A minibinder for an IraD/Gp25-like domain-containing protein

The starting design is an 87-residue minibinder that lays its first strand alongside a strand of its target, an IraD/Gp25-like domain-containing protein, and rests several side chains against a neighbouring helical surface. Every structure and effect described here comes from computational prediction, not measurement.

Target sequence: MAGLNKHSGHAIDDLAHIQQSVADVLTTPLGSRLMRRDYGSEIPALIDQPLNGATRLRVMAATATALKKWEPRIRAQRVTLEQSQQHGALSVTVEAERIDGPRGQQPVALSIPLRA

Starting binder: DEVAEFLDRIYKKYLKMPNEKPTAYVHKDLFAILASKGDKRMLIIDGEGVNLIVKDGKVILRLGNKKMELKSVKEALKLIAEYVNSQ

Modelled complex:
Amino acid sequence: MAGLNKHSGHAIDDLAHIQQSVADVLTTPLGSRLMRRDYGSEIPALIDQPLNGATRLRVMAATATALKKWEPRIRAQRVTLEQSQQHGALSVTVEAERIDGPRGQQPVALSIPLRA
Amino acid sequence: DEVAEFLDRIYKKYLKMPNEKPTAYVHKDLFAILASKGDKRMLIIDGEGVNLIVKDGKVILRLGNKKMELKSVKEALKLIAEYVNSQ
């Protein structure tokens, strides 16, 4: 199946690139990039241990802060945390609008794993 | 205006929010977290040079470098809108 780059995933690829960028920003520890030490978020350090109520709020704030700084293609509007009981998995849901759309802003919802 | 409308929606949610998981709402550079447990509720707003913490019956507002304690969440949100719109 060579040469299948023309598959029906091209529009999904643009959103997938945004989701990948968001996941990268949120899961990259601050100071870990040698050429861009302010890139990333505080989230990896915050979730290193079990979350409590205060730390959950800090993760939500850190999400909004990091995306505002490093992912300009979206404007976050609503952030919630989801924690699975099965494995203690943690993910964040970001409801946002795409700023780079051809006509007006388009709503998107991104679910980003923070801890498996 | 858009900031005042956003903060009005936050205030209405603050009044009606029992027993819901913490949710953060974002408008431009403003970030508002609402949380409640039982009849206790908390509101945090941050960004645009302001910080508001509503918790345990206290309303602590910072506008730039000036910090104050208020008795009214509604008045605090009005001051935030005026401050942000003056930027």

Binder A24 and V26 pair the strands through backbone hydrogen bonds to target V79 and Q77, while binder T23 and Y25 lie against target R78. Binder P22, F31, I33 and M42 cover a nonpolar patch made of target L57, M60, A61 and A64. Salt bridges join binder K21 to target E82 and binder D29 to target K68. Each candidate carries one or more swaps in the binder and is compared with the baseline, the best design so far.

The first candidate is A24Y/D29L. Besides its backbone bond, A24 touches target M60, and the loop residue D29 pairs with target K68. Predicted affinity falls, and the binder cannot be placed with confidence. Tyrosine may crowd the paired strands, and leucine cannot form a salt bridge, but either swap could be responsible.

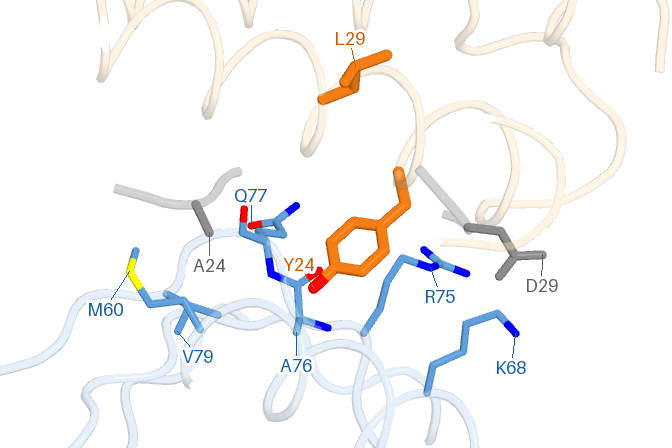
A24Y/D29L laid onto the baseline pose near target M60, K68 and V79, with old side chains gray, new ones orange and target residues blue. These views use one predicted model apiece and draw its polar contacts as dashes; the description keeps to bonds found in a majority of the models.

Y25L/V26W changes neighbours on the first strand, where Y25 lies against target R78 and V26 meets target A76 and Q77. The modelled interaction gets weaker. With no reliable pose to inspect, the loss of a flat ring at 25 and the added bulk at 26 are both possible causes.

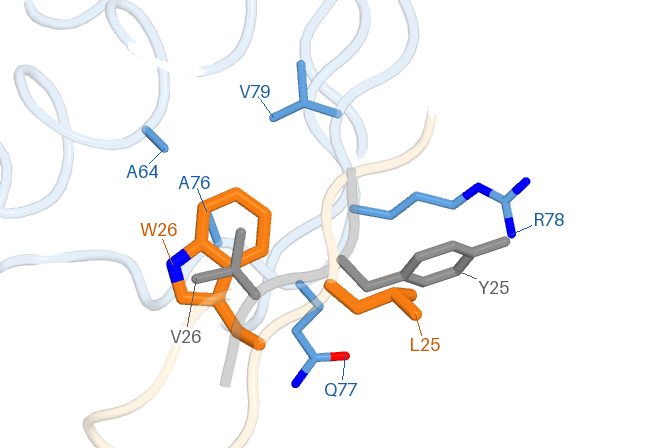
Y25L/V26W with target A76, Q77 and R78.

F31Y adds a hydroxyl to a ring on the second strand that contacts target M60, A61 and A64. Predicted affinity is about the same, and the swap is not kept. Of those partners, tyrosine retains only A61, so the contacts alone do not explain the even result.

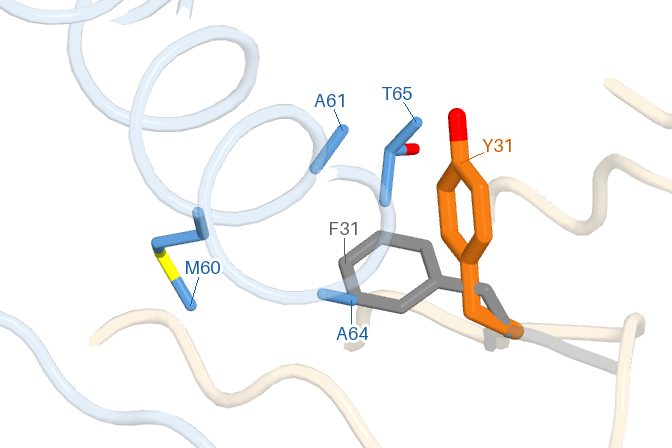
F31Y beside target M60, A61, A64 and T65.

K21R/F31Y combines that swap with one in the loop, where K21 pairs with target E82. Again there is no clear change in predicted affinity, and the starting design remains the baseline. Binder R21 keeps the salt bridge and also rests against target E82, while Y31 touches target A61. Either positive side chain appears to serve at 21.

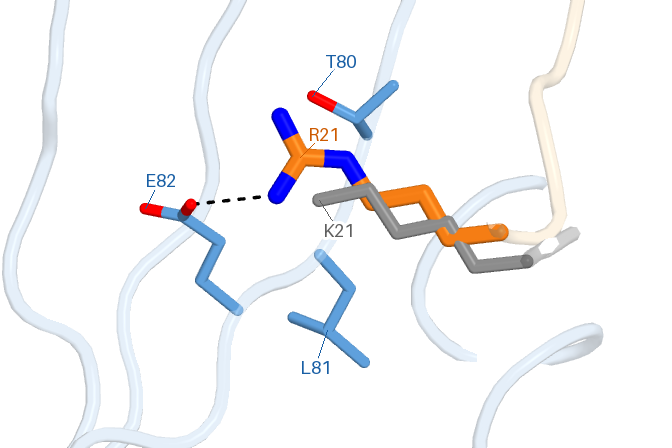
K21R near target T80, L81 and E82.

Y25T replaces the ring lying against target R78 with a short, branched side chain. Predicted affinity decreases, and the binder's placement becomes uncertain. Threonine generally suits strands, so the likelier cost is the lost ring, which offers arginine a broad surface to lie on.

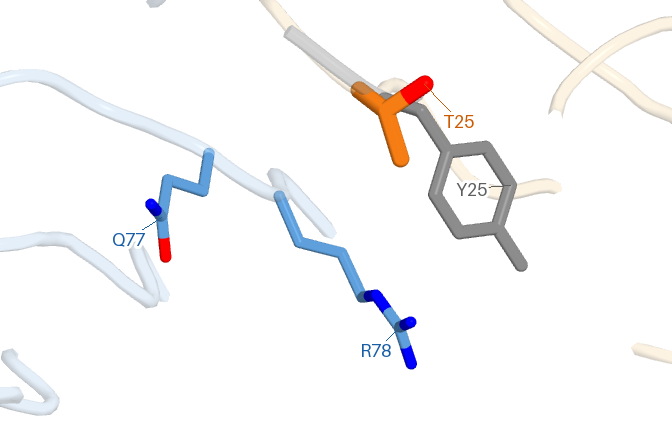
Y25T beside target Q77 and R78.

V26E/I33E puts acids in place of V26, next to target A76, and I33, which reaches target L57 from the second strand. The result is a weaker modelled interaction with no dependable pose. Burying a charge against nonpolar groups is costly, which could apply at either position.

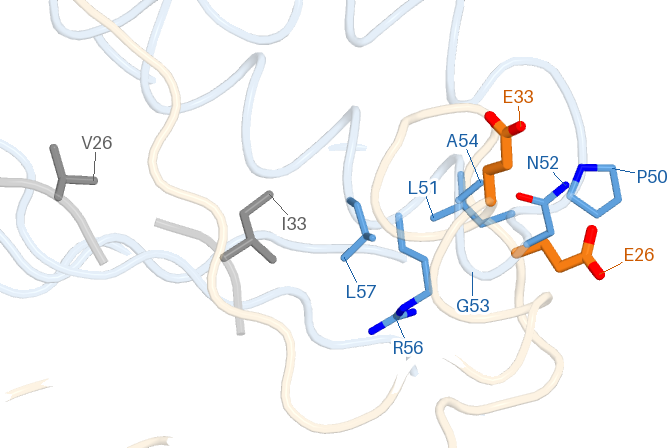
V26E/I33E laid onto the baseline pose, with target A54, R56 and L57 among the residues drawn.

T23V exchanges a hydroxyl for a methyl group on the first strand, where threonine touches target R78 and T80. Predicted affinity rises, and this candidate becomes the baseline. Valine has nearly the same shape and keeps the same partners, so the benefit may come from removing a polar group from a partly covered spot.

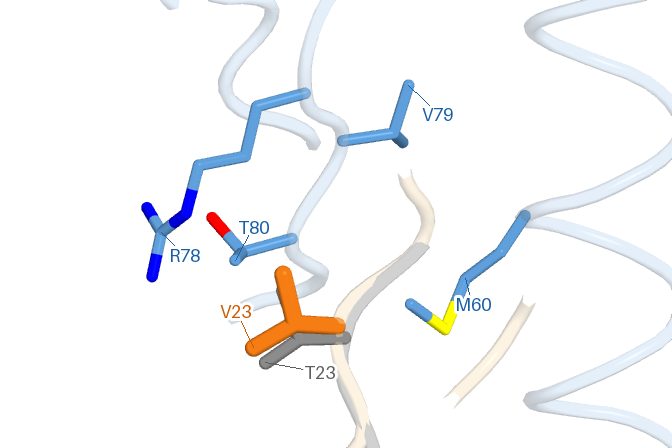
T23V with target M60, R78, V79 and T80.

Next is V26K/K28E. In this baseline, V26 sits against target A64 and Q77 and bonds to the backbone of the latter, while the loop residue K28 only grazes target K68. Predicted affinity falls sharply, and no trustworthy pose emerges. A charge at the closely packed position 26 is a plausible cause, though a contribution from K28E cannot be excluded.

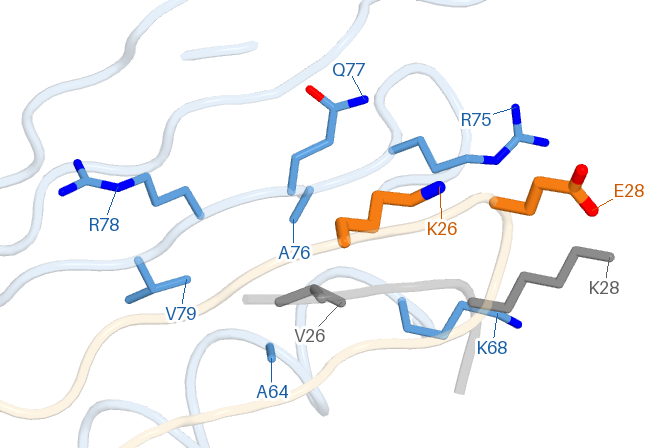
V26K/K28E laid onto the baseline pose near target A64, K68 and Q77.

D46M alters a third-strand residue that has no consistent contact with the target. The modelled interaction gets stronger, so M46 is carried forward. Methionine just brushes target A61, too little contact to explain much. Replacing an acid near the target's nonpolar patch may be what helps.

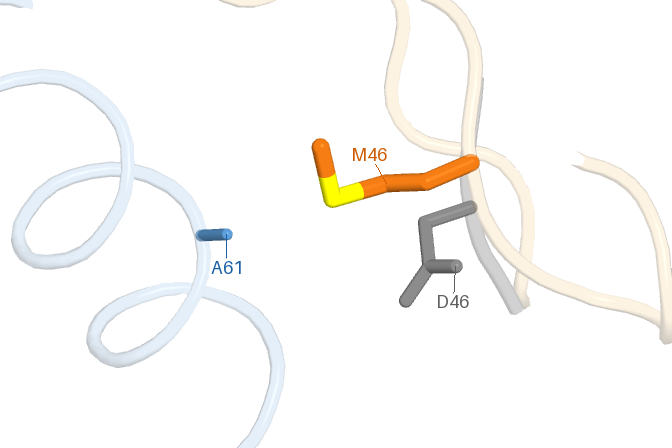
D46M near target A61.

K28G/I33V removes the loop side chain that skims target K68 and shortens the one against target L57. Predicted affinity increases, and both swaps join the baseline. The contacts hardly change: G28 is still marginal, and V33 still meets target L57. Glycine may ease the turn between strands, or valine may fit better, but this pair cannot distinguish the two.

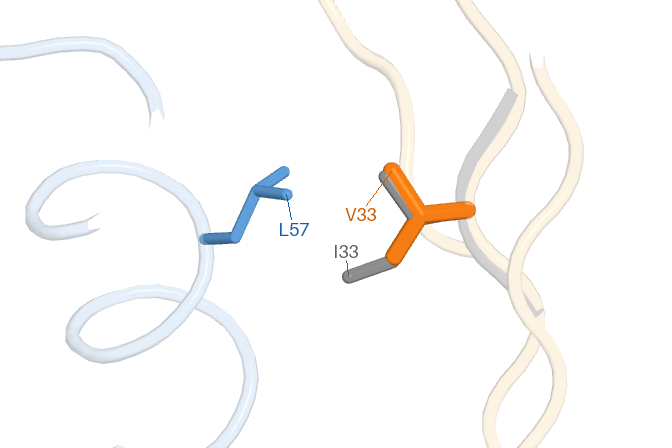
I33V beside target L57.

V33I restores isoleucine at the contact with target L57 while leaving G28 in place. Predicted affinity decreases, so valine stays. Isoleucine touches the same target residue, and binder V26 gains contact with target A76, neither of which explains a loss. The reversal does show that valine contributes in its own right, perhaps because the smaller side chain lets the sheet settle against the helix.

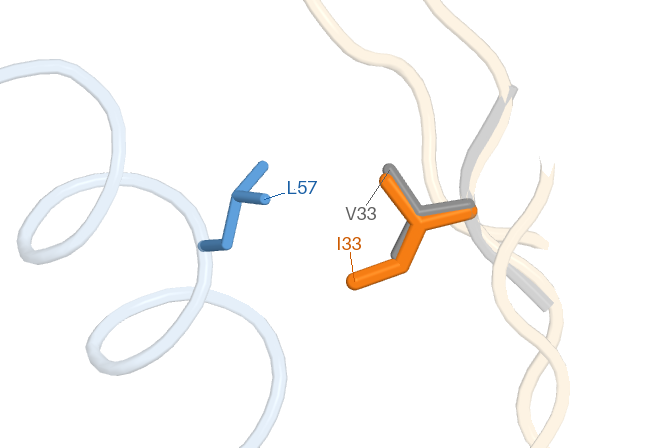
V33I beside target L57.

Y25K puts lysine where tyrosine lies along target R78. The modelled interaction gets much weaker, and the pose is no longer reliable. Lysine both removes the ring and brings a positive charge close to arginine, which may be why it costs more than threonine does in the earlier background.

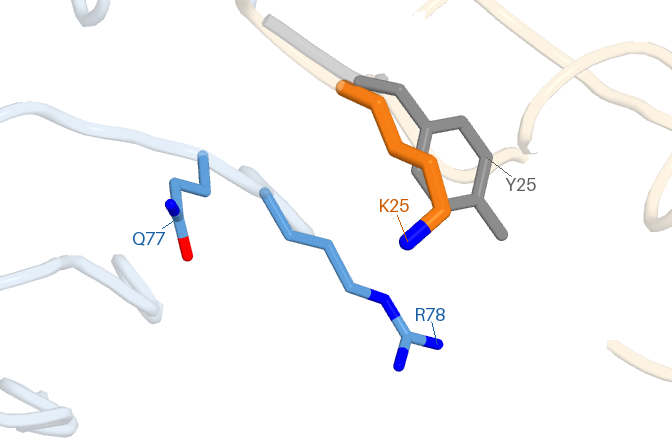
Y25K with target Q77 and R78.

A24L/M42Y enlarges A24, which touches target M60 and V79, and changes M42 on the third strand, which by now has no lasting target contact. Predicted affinity rises, making this the new baseline. Leucine keeps alanine's partners and backbone bond and also reaches target A61, while Y42 finds no steady partner. Binder V26 gains target A76, but binder V23, F31 and V33 lose target R78, M60 and L57, respectively. The packing seems to reorganize around leucine, although the pair alone cannot assign credit.

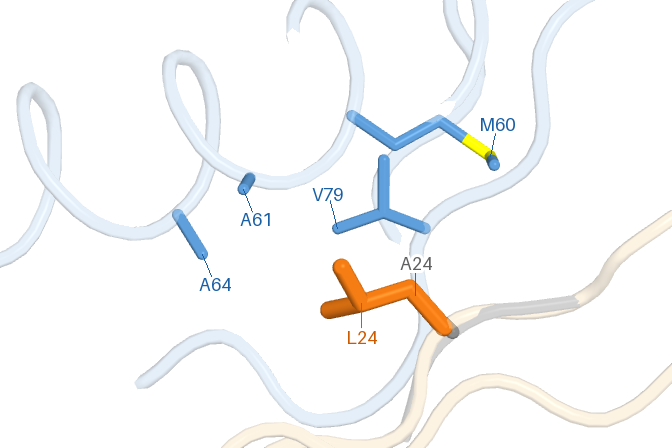
A24L among target M60, A61, A64 and V79.

L24A trims the leucine that contacts target M60, A61 and V79, leaving Y42 as it is. The modelled interaction gets weaker, and leucine is retained. Alanine keeps the backbone bond but packs only against target M60. The lost contacts of binder V23, F31 and V33 return without making up the difference. Leucine itself therefore matters, probably by filling space between the target's strand and helix.

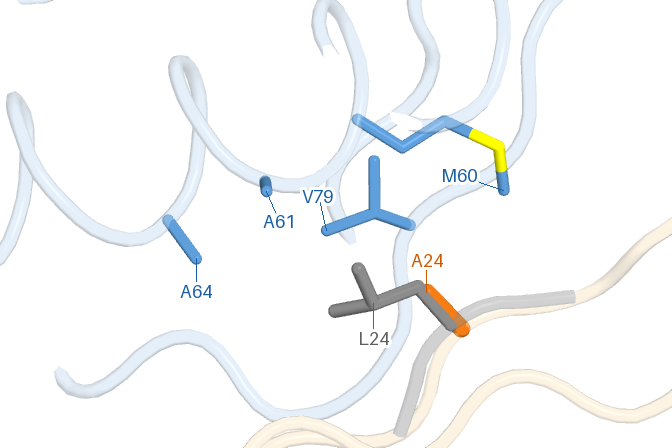
L24A among target M60, A61, A64 and V79.

K21D/D29Q changes the loop residues that form salt bridges with target E82 and K68. Predicted affinity falls. Binder D21 has no stable partner, Q29 touches target K68 without a salt bridge, and V23 regains target R78. Complementary charge appears useful, though the share of each bridge is unknown.

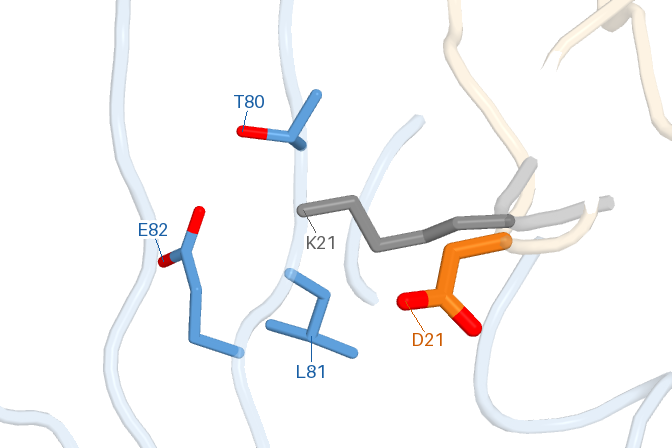
K21D near target T80, L81 and E82.

V23A shortens the valine that now rests on target T80. Predicted affinity holds roughly steady, and the baseline keeps valine. Alanine only skims target M60, R78, V79 and T80, while binder Y25 gains a hydrogen bond to target R78 and V33 regains target L57. These gains may offset the smaller side chain, or the earlier benefit of T23V may owe more to losing the hydroxyl than to valine's packing.

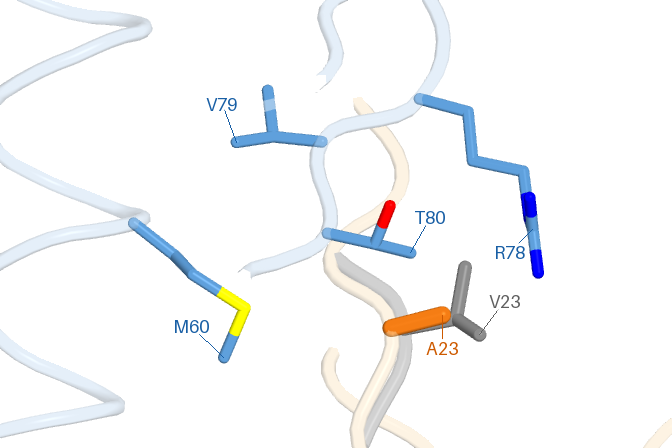
V23A with target M60, R78, V79 and T80.

L24V/F31W shrinks the leucine against target M60, A61 and V79 and enlarges the ring against target A61 and A64. Predicted affinity decreases greatly, and neither swap is kept. Valine preserves the backbone bond but packs only against target M60, and tryptophan only against target A61, although binder V23 and V33 recover target R78 and L57. Valine may leave a gap that the large, rigid tryptophan cannot fill, but their effects are not separated.

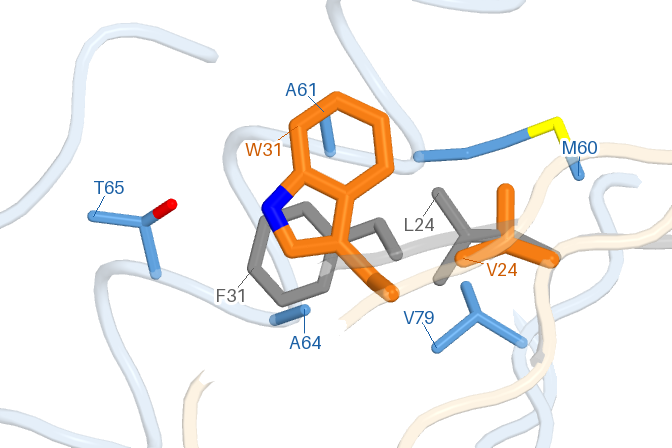
L24V/F31W with target M60, A61, A64 and V79.

The best design overall is the baseline reached with A24L/M42Y, which differs from the start by T23V/A24L/K28G/I33V/M42Y/D46M. Its modelled interaction is far stronger than that of the starting design, and its interface is predicted with confidence.

Final binder: DEVAEFLDRIYKKYLKMPNEKPVLYVHGDLFAVLASKGDKRYLIIMGEGVNLIVKDGKVILRLGNKKMELKSVKEALKLIAEYVNSQ

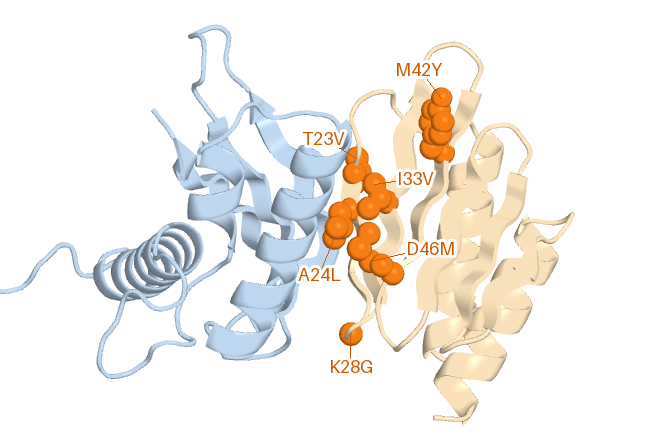
The whole final complex, with the target pale blue, the binder pale orange and side chains that differ from the start as orange spheres.

Against this target, the predictions favor a binder strand whose backbone pairs with target V79 and Q77 at positions 24 and 26. Along it, they prefer a small nonpolar residue at 23, leucine at 24 to reach target M60, A61 and V79, and tyrosine at 25 against target R78. Valine is the supported choice at 26, since every candidate with a charged or bulky residue there fares worse, though each also carries another swap.

Facing the target's helix, the predictions accept phenylalanine or tyrosine at binder position 31 and favor valine over isoleucine at 33 and methionine over aspartate at 46. Binder G28 and Y42 have no separately established benefit. In the loops, the favored arrangement is a positive residue at 21 for target E82 and an acid at 29 for target K68. The changes to avoid are losing the ring at 25, especially to lysine, shrinking leucine 24, placing charges in the nonpolar contacts, and giving up both salt bridges.